Antibody variants against a YorD domain-containing protein

The starting design is an antibody Fv modelled against a bacteriophage SP-beta YorD domain-containing protein from Aneurinibacillus. It sits mainly on the strands and loops of the target's N-terminal region.

Target sequence: MVIQVHRVDKDGFYMEPVLIEQNDVIEDENIVTIDPPEGLYKPRWLDGEWLEGLTSEEIEEIKKTVPQEPDPIEQLQAENAALMMQVAQLEAKNEQQAGDTAFLILKNVELEAQATQTAQEQASLLMELTMKGVL

Starting design: VH: QVQLVQSGAEVKKPGSSVKVSCKASGGIFSWYSISWVRQAPGQGLEYLGWIELEYGTTKYNEKFKGRVTITADKSTSTAYMELSSLRSEDTAVYYCARPLYNPPPGGGLYYWGQGTMVTVSS VL: DVVMTQSPLSLPVTLGQPASISCRSSQSLVDSNGNNLLYWFQQRPGQSPRRLIYKASNRDSGVPDRFSGSGSGTDFTLKISRVEAEDVGVYYCMQARLILETFGQGTKLEIK

Co-folded model of the target and the binder:
């Protein structure tokens, strides 16, 4: 079973996740098997625990993420851009569906022609058998 | 407030490359990771790869076999995803996304860019 | 790789009625702190995905309380107590226990 462990740098700061097999031997001092708790902005492994590596001032600057109402004109422009992307997506899908439909129509015509030919061949055979007195 | 603003739509020919940008505003860019996710028309979400911004460490979805390259420029607070050797099945909307907090893995993808449509046609 | 399986893939619902979406993972999503690293997203037509639920059962800020998440280990559920017209869209579960994150196939919710 694959599990995820964590690599830290020399100062204990989080570098990257690492995937290992559950029973692999871990000899690297910079590999931590304990998962960081949620809510850390810059995780730091120190003295057997995960700590916050940012200052209170840096965190307060980040917490200034209170939603700002967008300017109405900018909001409408963003909505227009999103709609234009949606139209492009739908046009691409519609073109693909039109091609698929055209292909299926041609295939149906082919199958109908084959069915007609088979029916004609069966009628001819039946007529021949009748003329020879088999039927 | 954190915002991820992506570059505009692109139309590409098969065999070429595309490079999508994702500019982050708000917060301190190098303290976070950026993920890239795509969505083909009418299809689900597909994870492409991840970059950690302090050290530049990347992880990629092996399905793309080295066709994806994710980079970042700290001085402009911009992440990039480049997809090479484009095929028609690469037609999709490409998103960048970022966690609310920075413990990899699994801060979740809380902030999302607006998406970039990449169309690959002959 | 962690495989995420959603059901149903299509969910027509009468307005005002409850809806339930199942998500199953191929392995446990529990981390060493006891958290289930399972996330729910809503994607309205033409929009980017929006996170609704983090860590299986916690609603994000601004998400209506008619949405709730439950489950643990490998089996998870998103419930909408009374479906409203604005709930139309595709819902995805995502695991974040192992990089790279993987999504379920999506469940398209429609009003009958």
């Amino acid at each position: 079973m694959v599990i995820q462990v964590h690599r830290v740098d020399k100062d204990g700061f989080y570098m990257e996740p690492v995937l290992i097999e559950q029973n692999d031997v871990i000899e690297d001092e910079n590999i931590v098997t304990i998962d960081p708790p949620e809510g850390l902005y810059k995780p730091r492994w120190l003295d057997g625990e995960w700590l916050e590596g940012l200052t209170s001032e840096e965190i307060e600057e980040i917490k200034k993420t209170v939603p700002q109402e967008p300017d109405p004109i900018e909001q409408l422009q963003a909505e227009n851009a999103a709609l234009m992307m949606q139209v492009a997506q739908l046009e691409a899908k519609n073109e693909q569906q039109a091609g698929d439909t055209a292909f299926l129509i041609l295939k149906n015509v082919e199958l109908e022609a084959q069915a007609t030919q088979t029916a004609q061949e069966q009628a001819s055979l039946l007529m021949e058998l009748t003329m020879k007195g088999v039927l | 407030q954190v915002q991820l603003v992506q570059s505009g739509a692109e139309v590409k020919k098969p065999g070429s490359s595309v490079k999508v940008s994702c500019k982050a505003s708000g917060g301190i860019f190098s303290w976070y990771s950026i993920s890239w996710v795509r969505q083909a028309p009418g299809q689900g979400l597909e994870y492409l790869g991840w970059i950690e911004l302090e050290y530049g460490t990347t992880k990629y979805n092996e399905k793309f076999k080295g066709r994806v390259t994710i980079t970042a420029d700290k001085s402009t607070s911009t992440a990039y995803m480049e997809l090479s050797s484009l095929r028609s099945e690469d037609t999709a909307v490409y998103y960048c996304a970022r966690p609310l907090y920075n413990p990899p893995p699994g801060g979740g993808l809380y902030y999302w860019g607006q998406g970039t449509m990449v169309t690959v046609s002959s | 790789d962690v495989v995420m399986t959603q059901s149903p893939l299509s969910l027509p619902v009468t307005l005002g009625q409850p809806a339930s979406i199942s998500c199953r993972s191929s392995q446990s999503l529990v981390d060493s702190n006891g958290n289930n690293l399972l996330y729910w997203f809503q994607q309205r037509p033409g929009q980017s995905p929006r996170r609704l639920i983090y860590k299986a059962s916690n609603r994000d800020s601004g998400v209506p309380d008619r949405f709730s998440g439950s489950g643990s280990g490998t089996d998870f559920t998103l419930k909408i107590s009374r479906v409203e017209a604005e709930d139309v869209g595709v819902y995805y579960c995502m695991q974040a226990r192992l990089i790279l994150e993987t999504f379920g196939q999506g469940t398209k919710l429609e009003i009958k």

Nothing here is measured: structures and outcomes alike are computed predictions. Binder residues carry H: or L: for the heavy or light chain and are numbered sequentially, without an antibody numbering scheme. Unprefixed residues belong to the target.

CDR-H2 lies along M15 to P17, where H:K59 forms a salt bridge with E16. CDR-H3 rests on Y14 and the loop around P36, while H:W31 in CDR-H1 reaches K42, L54 and I62. The light chain covers the strand around Q4, surrounds D35 and pairs L:K55 with E38. This design is the first lead, and each round mutates the current lead.

Round 1. H:W50S+L:R97Y may make the binder less potent than the starting design, by prediction, and is dropped. In the lead, H:W50 lies against P17 and L:R97 forms a salt bridge with D35. Serine lacks the broad ring and tyrosine the charge, so either loss could matter. The variant cannot be placed reliably, which leaves its contacts unknown.

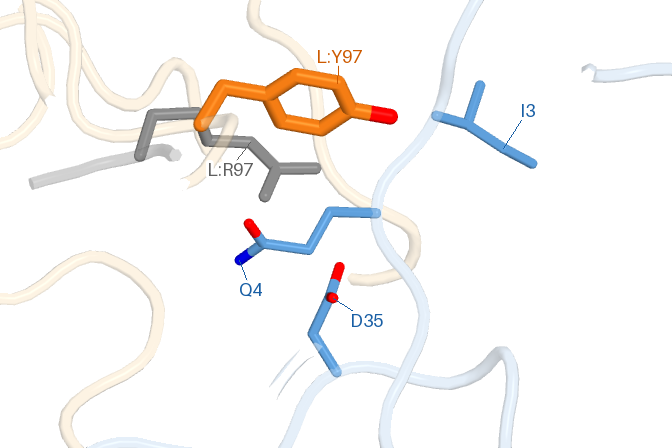
L:R97Y near target I3, Q4 and D35, with the old side chain gray, the new one orange and target residues blue. Each close-up shows one of several predicted models, with close polar atoms joined by dashes; the text counts only contacts that most of the models share.

Round 2. Variant H:P104Y; predicted affinity rises, and it becomes the current lead. The CDR-H3 proline touches only Y14, whereas tyrosine spans H6, Y14 and P36. The pose shifts, adding packing of H:W50 on E16 and of H:K59 and H:P105 on P17. The gain may come from the wider ring, the adjusted seating or both.

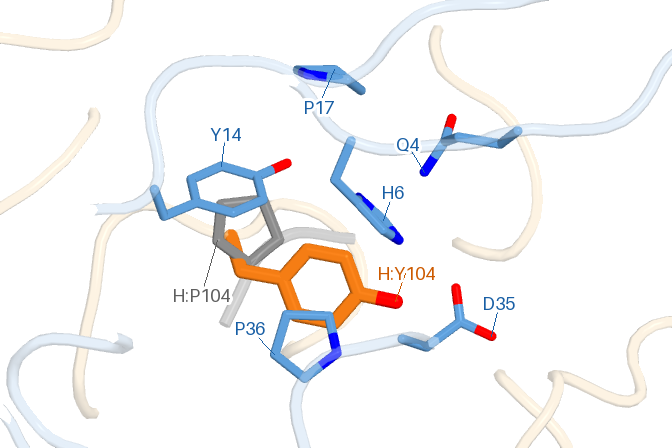
H:P104Y among target H6, Y14, P17 and P36.

Round 3. All told, H:G27L+L:D31Y is predicted to bind about as well as the current lead, which stays. H:27 only grazes T65 as either residue. In CDR-L1, tyrosine removes a negative charge beside D35, lies against D35, P36 and E38, and hydrogen-bonds to the P36 backbone. The shifted pose brings H:L100 onto V66, P67 and E69 but costs heavy-chain packing at E16, P17 and E38, so gains and losses may cancel.

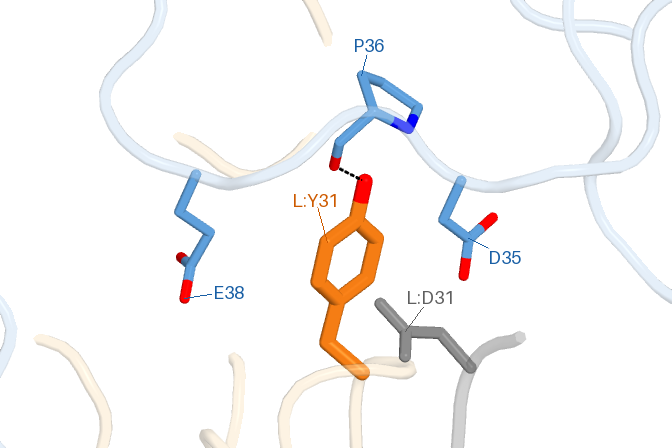
L:D31Y beside target D35, P36 and E38.

Round 4. L:R97K may leave predicted potency about equal to the current lead's, and is not kept. The arginine's salt bridge to D35 gives way to a backbone hydrogen bond from this CDR-L3 position to Q4. Keeping the charge does not preserve the bridge, but the exchange appears to cost little.

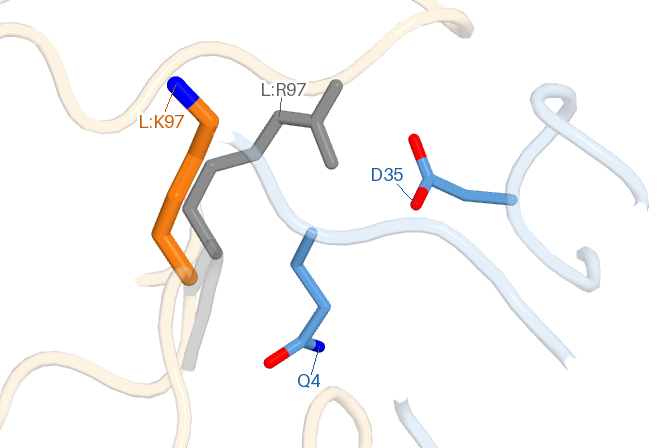
L:R97K with target Q4 and D35.

Round 5. Variant H:E52R+L:S32F; modelled affinity falls below that of the current lead, which stands. H:E52 hardly reaches M15, while arginine packs there and bonds to the Y14 and M15 backbones. Phenylalanine trades the serine's hydrogen bonds with D35 for contact with I3 and T33. As the pose moves, L:R97 loses its salt bridge and L:K55 its packing on E38. Disruption around D35 plausibly outweighs the new contacts, though neither mutation is tested alone.

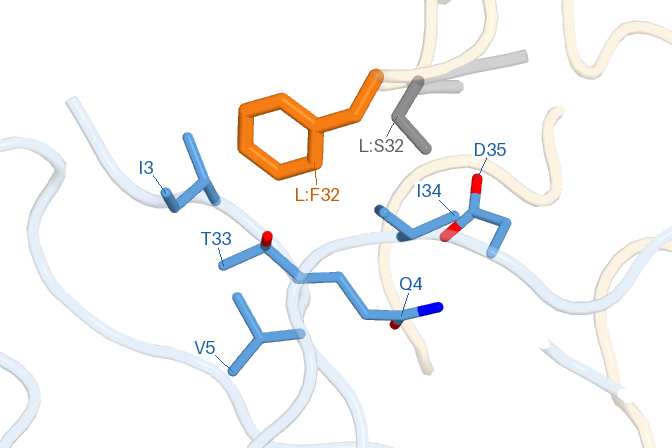
L:S32F near target I3, T33, I34 and D35.

Round 6. Overall, H:N102G+L:S32T is expected to bind more strongly and becomes the current lead. H:N102 bonds to the L40 backbone and touches P43. Glycine holds L40 backbone to backbone, and H:P103 takes up P43 in the shifted pose. Threonine keeps the serine's hydrogen bonds to D35 and adds packing on I34 and D35. Either a more flexible CDR-H3 or the extra methyl group could be responsible.

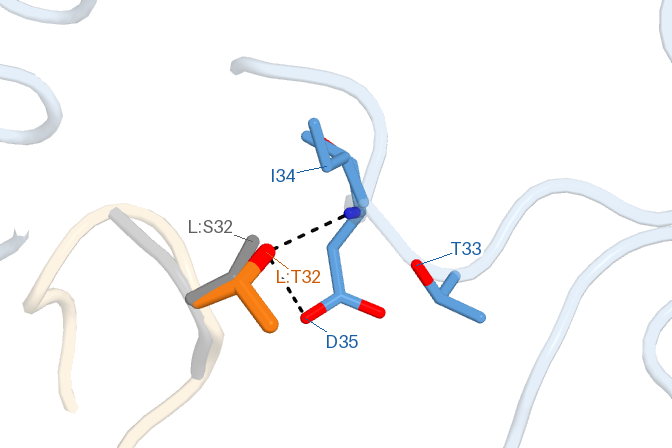
L:S32T beside target T33, I34 and D35, with the old binder laid onto the new pose.

Round 7. H:E52M+L:L98H may render the binder far less potent than the current lead, as modelled, and is discarded. Methionine rests on Y14, where glutamate only skimmed M15. L:L98 covers I3, Q4 and L19, but histidine scarcely reaches Q4. CDR-H2 also loses packing on D9 and E16, despite new contacts elsewhere with I62 and Q4. A more polar ring may suit the I3 and L19 patch poorly, although the two effects are not separated.

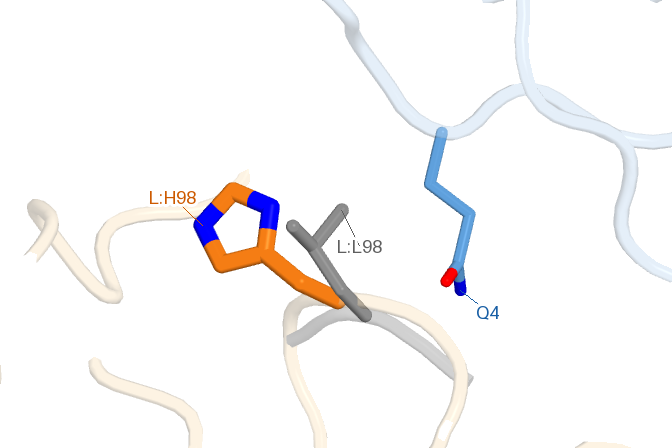
L:L98H near target Q4, with the old binder superposed on the new pose.

Round 8. Variant H:W31Y+L:L98Y; computed affinity roughly matches the current lead, which is retained. At H:31, tyrosine keeps L54 and I62 and exchanges E58 for K42. At L:98, it keeps I3 and Q4 but lets go of L19. Both rings seem to preserve enough of the earlier packing.

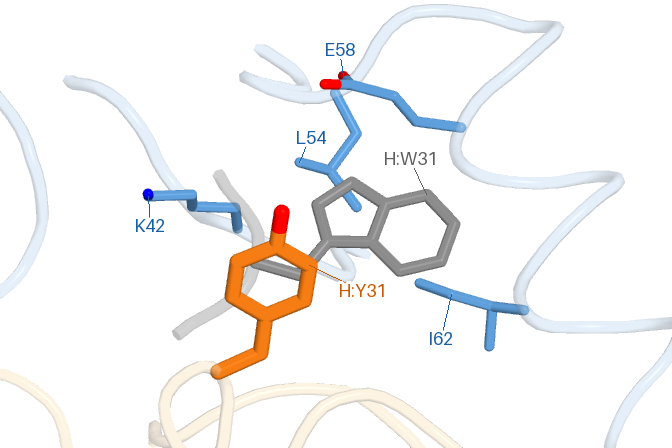
H:W31Y among target K42, L54, E58 and I62.

Round 9. Taken together, H:Y104V+L:R97K is predicted to bind more weakly than the current lead and is set aside. Valine retains Y14 and P36 but loses H6, and the pose shifts. L:R97 now has both a backbone bond to Q4 and the D35 salt bridge, and lysine keeps neither. Its neutral result in round 4 points toward valine as the cause, but that was on an earlier lead where lysine did bond to Q4.

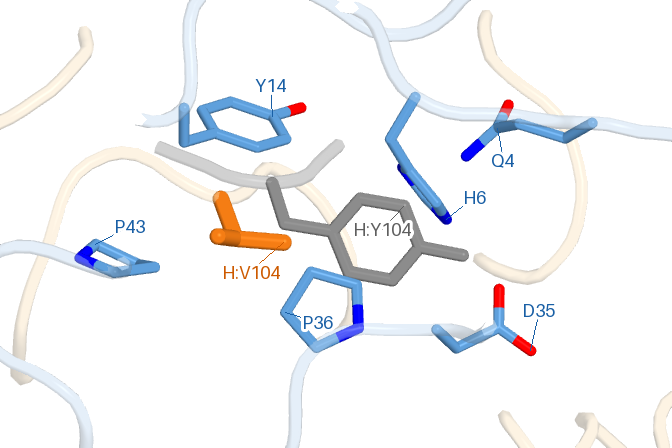
H:Y104V among target H6, Y14, P36 and P43.

Round 10. L:D31R may lower the binder's predicted potency, so the current lead is unchanged. Aspartate sits close to the like-charged D35. Arginine turns this into a salt bridge and bonds to the Q4 and T33 backbones. The pose shifts, however, and although H:Y104 gains a bond to D35, L:T32 loses its hydrogen bonds there. The long side chain seems to displace an arrangement worth more than the new charge pair.

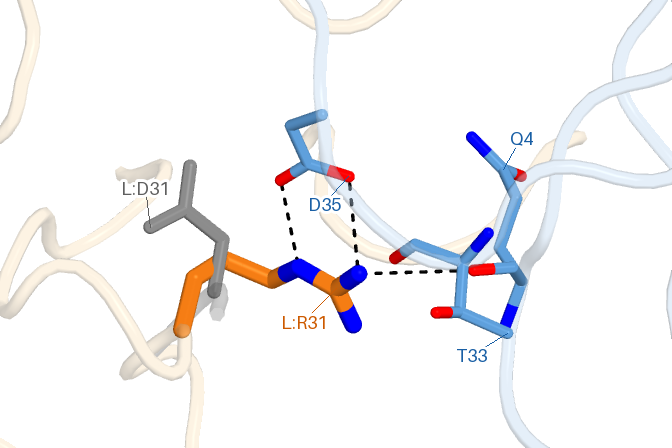
L:D31R with target Q4, T33 and D35, the old binder laid onto the new pose.

Round 11. Variant H:Y55K+L:Y54M; predicted affinity drops far below that of the current lead, which stays. In the lead, H:Y55 hydrogen-bonds to D9 and lies against D9 and M15, while framework residue L:Y54 rests on E38. Flexible side chains may be poor substitutes for these flat rings, even with lysine's charge complementing D9. No dependable pose emerges to check that reading.

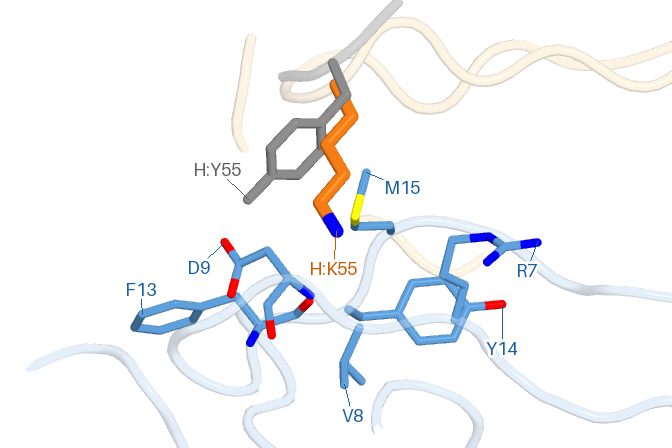
H:Y55K near target D9, F13, Y14 and M15, with the variant laid onto the earlier design's pose.

Round 12. On balance, H:E52M+H:Y104G is modelled to bind much like the current lead and is not adopted. H:52 remains at the margin, and glycine gives up the tyrosine's packing on H6, Y14 and P36. In the shifted pose, H:P105 moves from P17 onto H6 and P36, and H:W31 leaves L54 and I62 for F13. The neighbouring proline may thus compensate for the missing ring. Tolerance of methionine here also makes L:L98H the likelier cause in round 7.

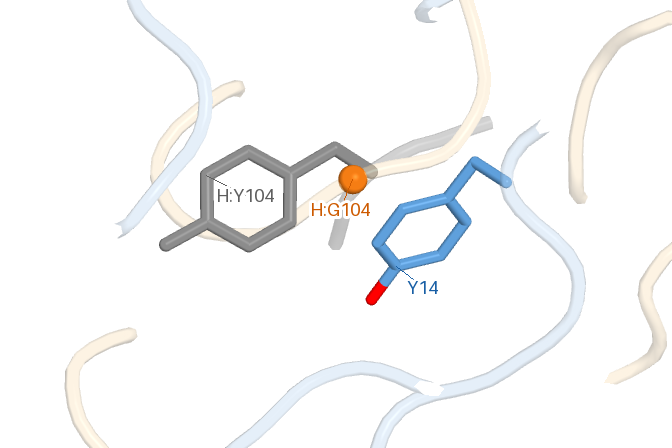
H:Y104G beside target Y14, with the old binder superposed on the new pose.

Round 13. H:Y32F+L:D31A may leave the binder about as potent as the current lead, by prediction, and is not kept. H:Y32 only brushes I62, and phenylalanine makes no consistent contact. Alanine still touches D35 without the like charge, but L:N33 loses its bond to the D35 backbone and H:P105 leaves P17. Those losses may offset any relief of repulsion.

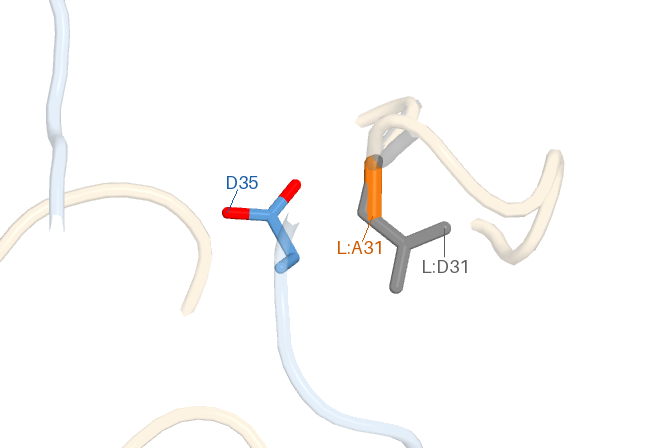
L:D31A beside target D35, with the old binder laid onto the new pose.

Round 14. Variant H:F29Y+H:W31Y; computed affinity increases, and it becomes the current lead. H:F29 has no stable contact, whereas tyrosine reaches I62 on a target helix. H:31 leaves L54, E58 and I62 to lie against K42 and P43 and bond to the Y14 backbone. The new pose also lets H:T57 bond to the M15 backbone. Since H:W31Y was part of a neutral pair in round 8, the tyrosines may cooperate, one covering I62 as the other turns toward Y14.

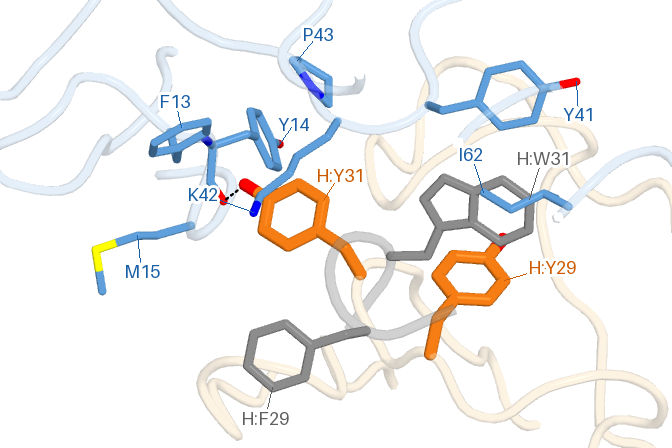
H:F29Y+H:W31Y among target Y14, K42, P43 and I62.

Round 15. All told, H:Y29V+L:I99E is expected to bind more weakly than the current lead and is dropped. Valine loses I62. H:Y31 picks up L54, but its bond to Y14 disappears, as does that from H:T57 to M15. Glutamate keeps the isoleucine's backbone bond to Q4 and its packing on P17 and L19, yet puts a charge against nonpolar side chains. Either the rearranged CDR-H1 or that charge could explain the decline.

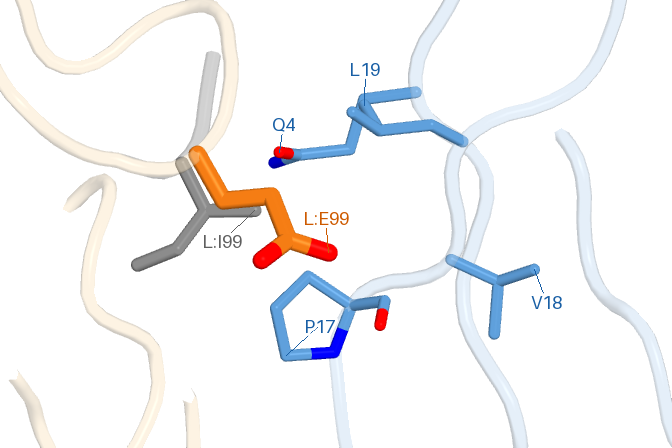
L:I99E near target Q4, P17, V18 and L19.

The best design overall is the lead from round 14, carrying H:F29Y+H:W31Y+H:N102G+H:P104Y+L:S32T. It is predicted to bind far more strongly than the start, and its interface is modelled with confidence.

Final design: VH: QVQLVQSGAEVKKPGSSVKVSCKASGGIYSYYSISWVRQAPGQGLEYLGWIELEYGTTKYNEKFKGRVTITADKSTSTAYMELSSLRSEDTAVYYCARPLYGPYPGGGLYYWGQGTMVTVSS VL: DVVMTQSPLSLPVTLGQPASISCRSSQSLVDTNGNNLLYWFQQRPGQSPRRLIYKASNRDSGVPDRFSGSGSGTDFTLKISRVEAEDVGVYYCMQARLILETFGQGTKLEIK

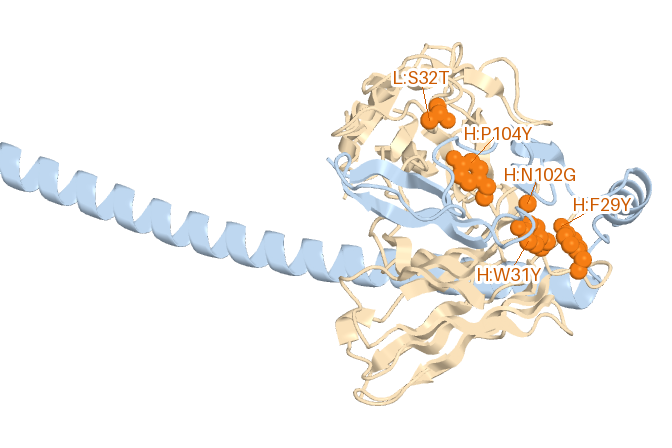
The final complex, with the target pale blue, the binder pale orange and side chains that differ from the start as orange spheres.

The predictions favor a binder that combines ring packing with hydrogen bonds to the target's backbone. On the heavy chain, that means tyrosines together at H:29 and H:31, covering I62, K42 and P43 and bonding to Y14. Tyrosine is also favored at H:104 over H6, Y14 and P36, though glycine is tolerated in a variant where H:P105 fills in. The best design keeps aromatic H:W50 and H:Y55 against P17, M15 and D9, with H:K59 and L:K55 opposite E16 and E38.

On the light chain, the predictions favor a small hydroxyl side chain at L:32 to hold D35, best as threonine alongside glycine at H:102, and hydrophobic residues at L:98 and L:99 over I3, P17 and L19. They disfavor arginine at L:31, despite its salt bridge. Paired mutations also caution against bulk at L:32, histidine at L:98, a negative charge at L:99, valine at H:29 or H:104, and removing the rings at H:50, H:55 or L:54. A new contact appears to help little if it costs the hydrogen bonds and packing already in place.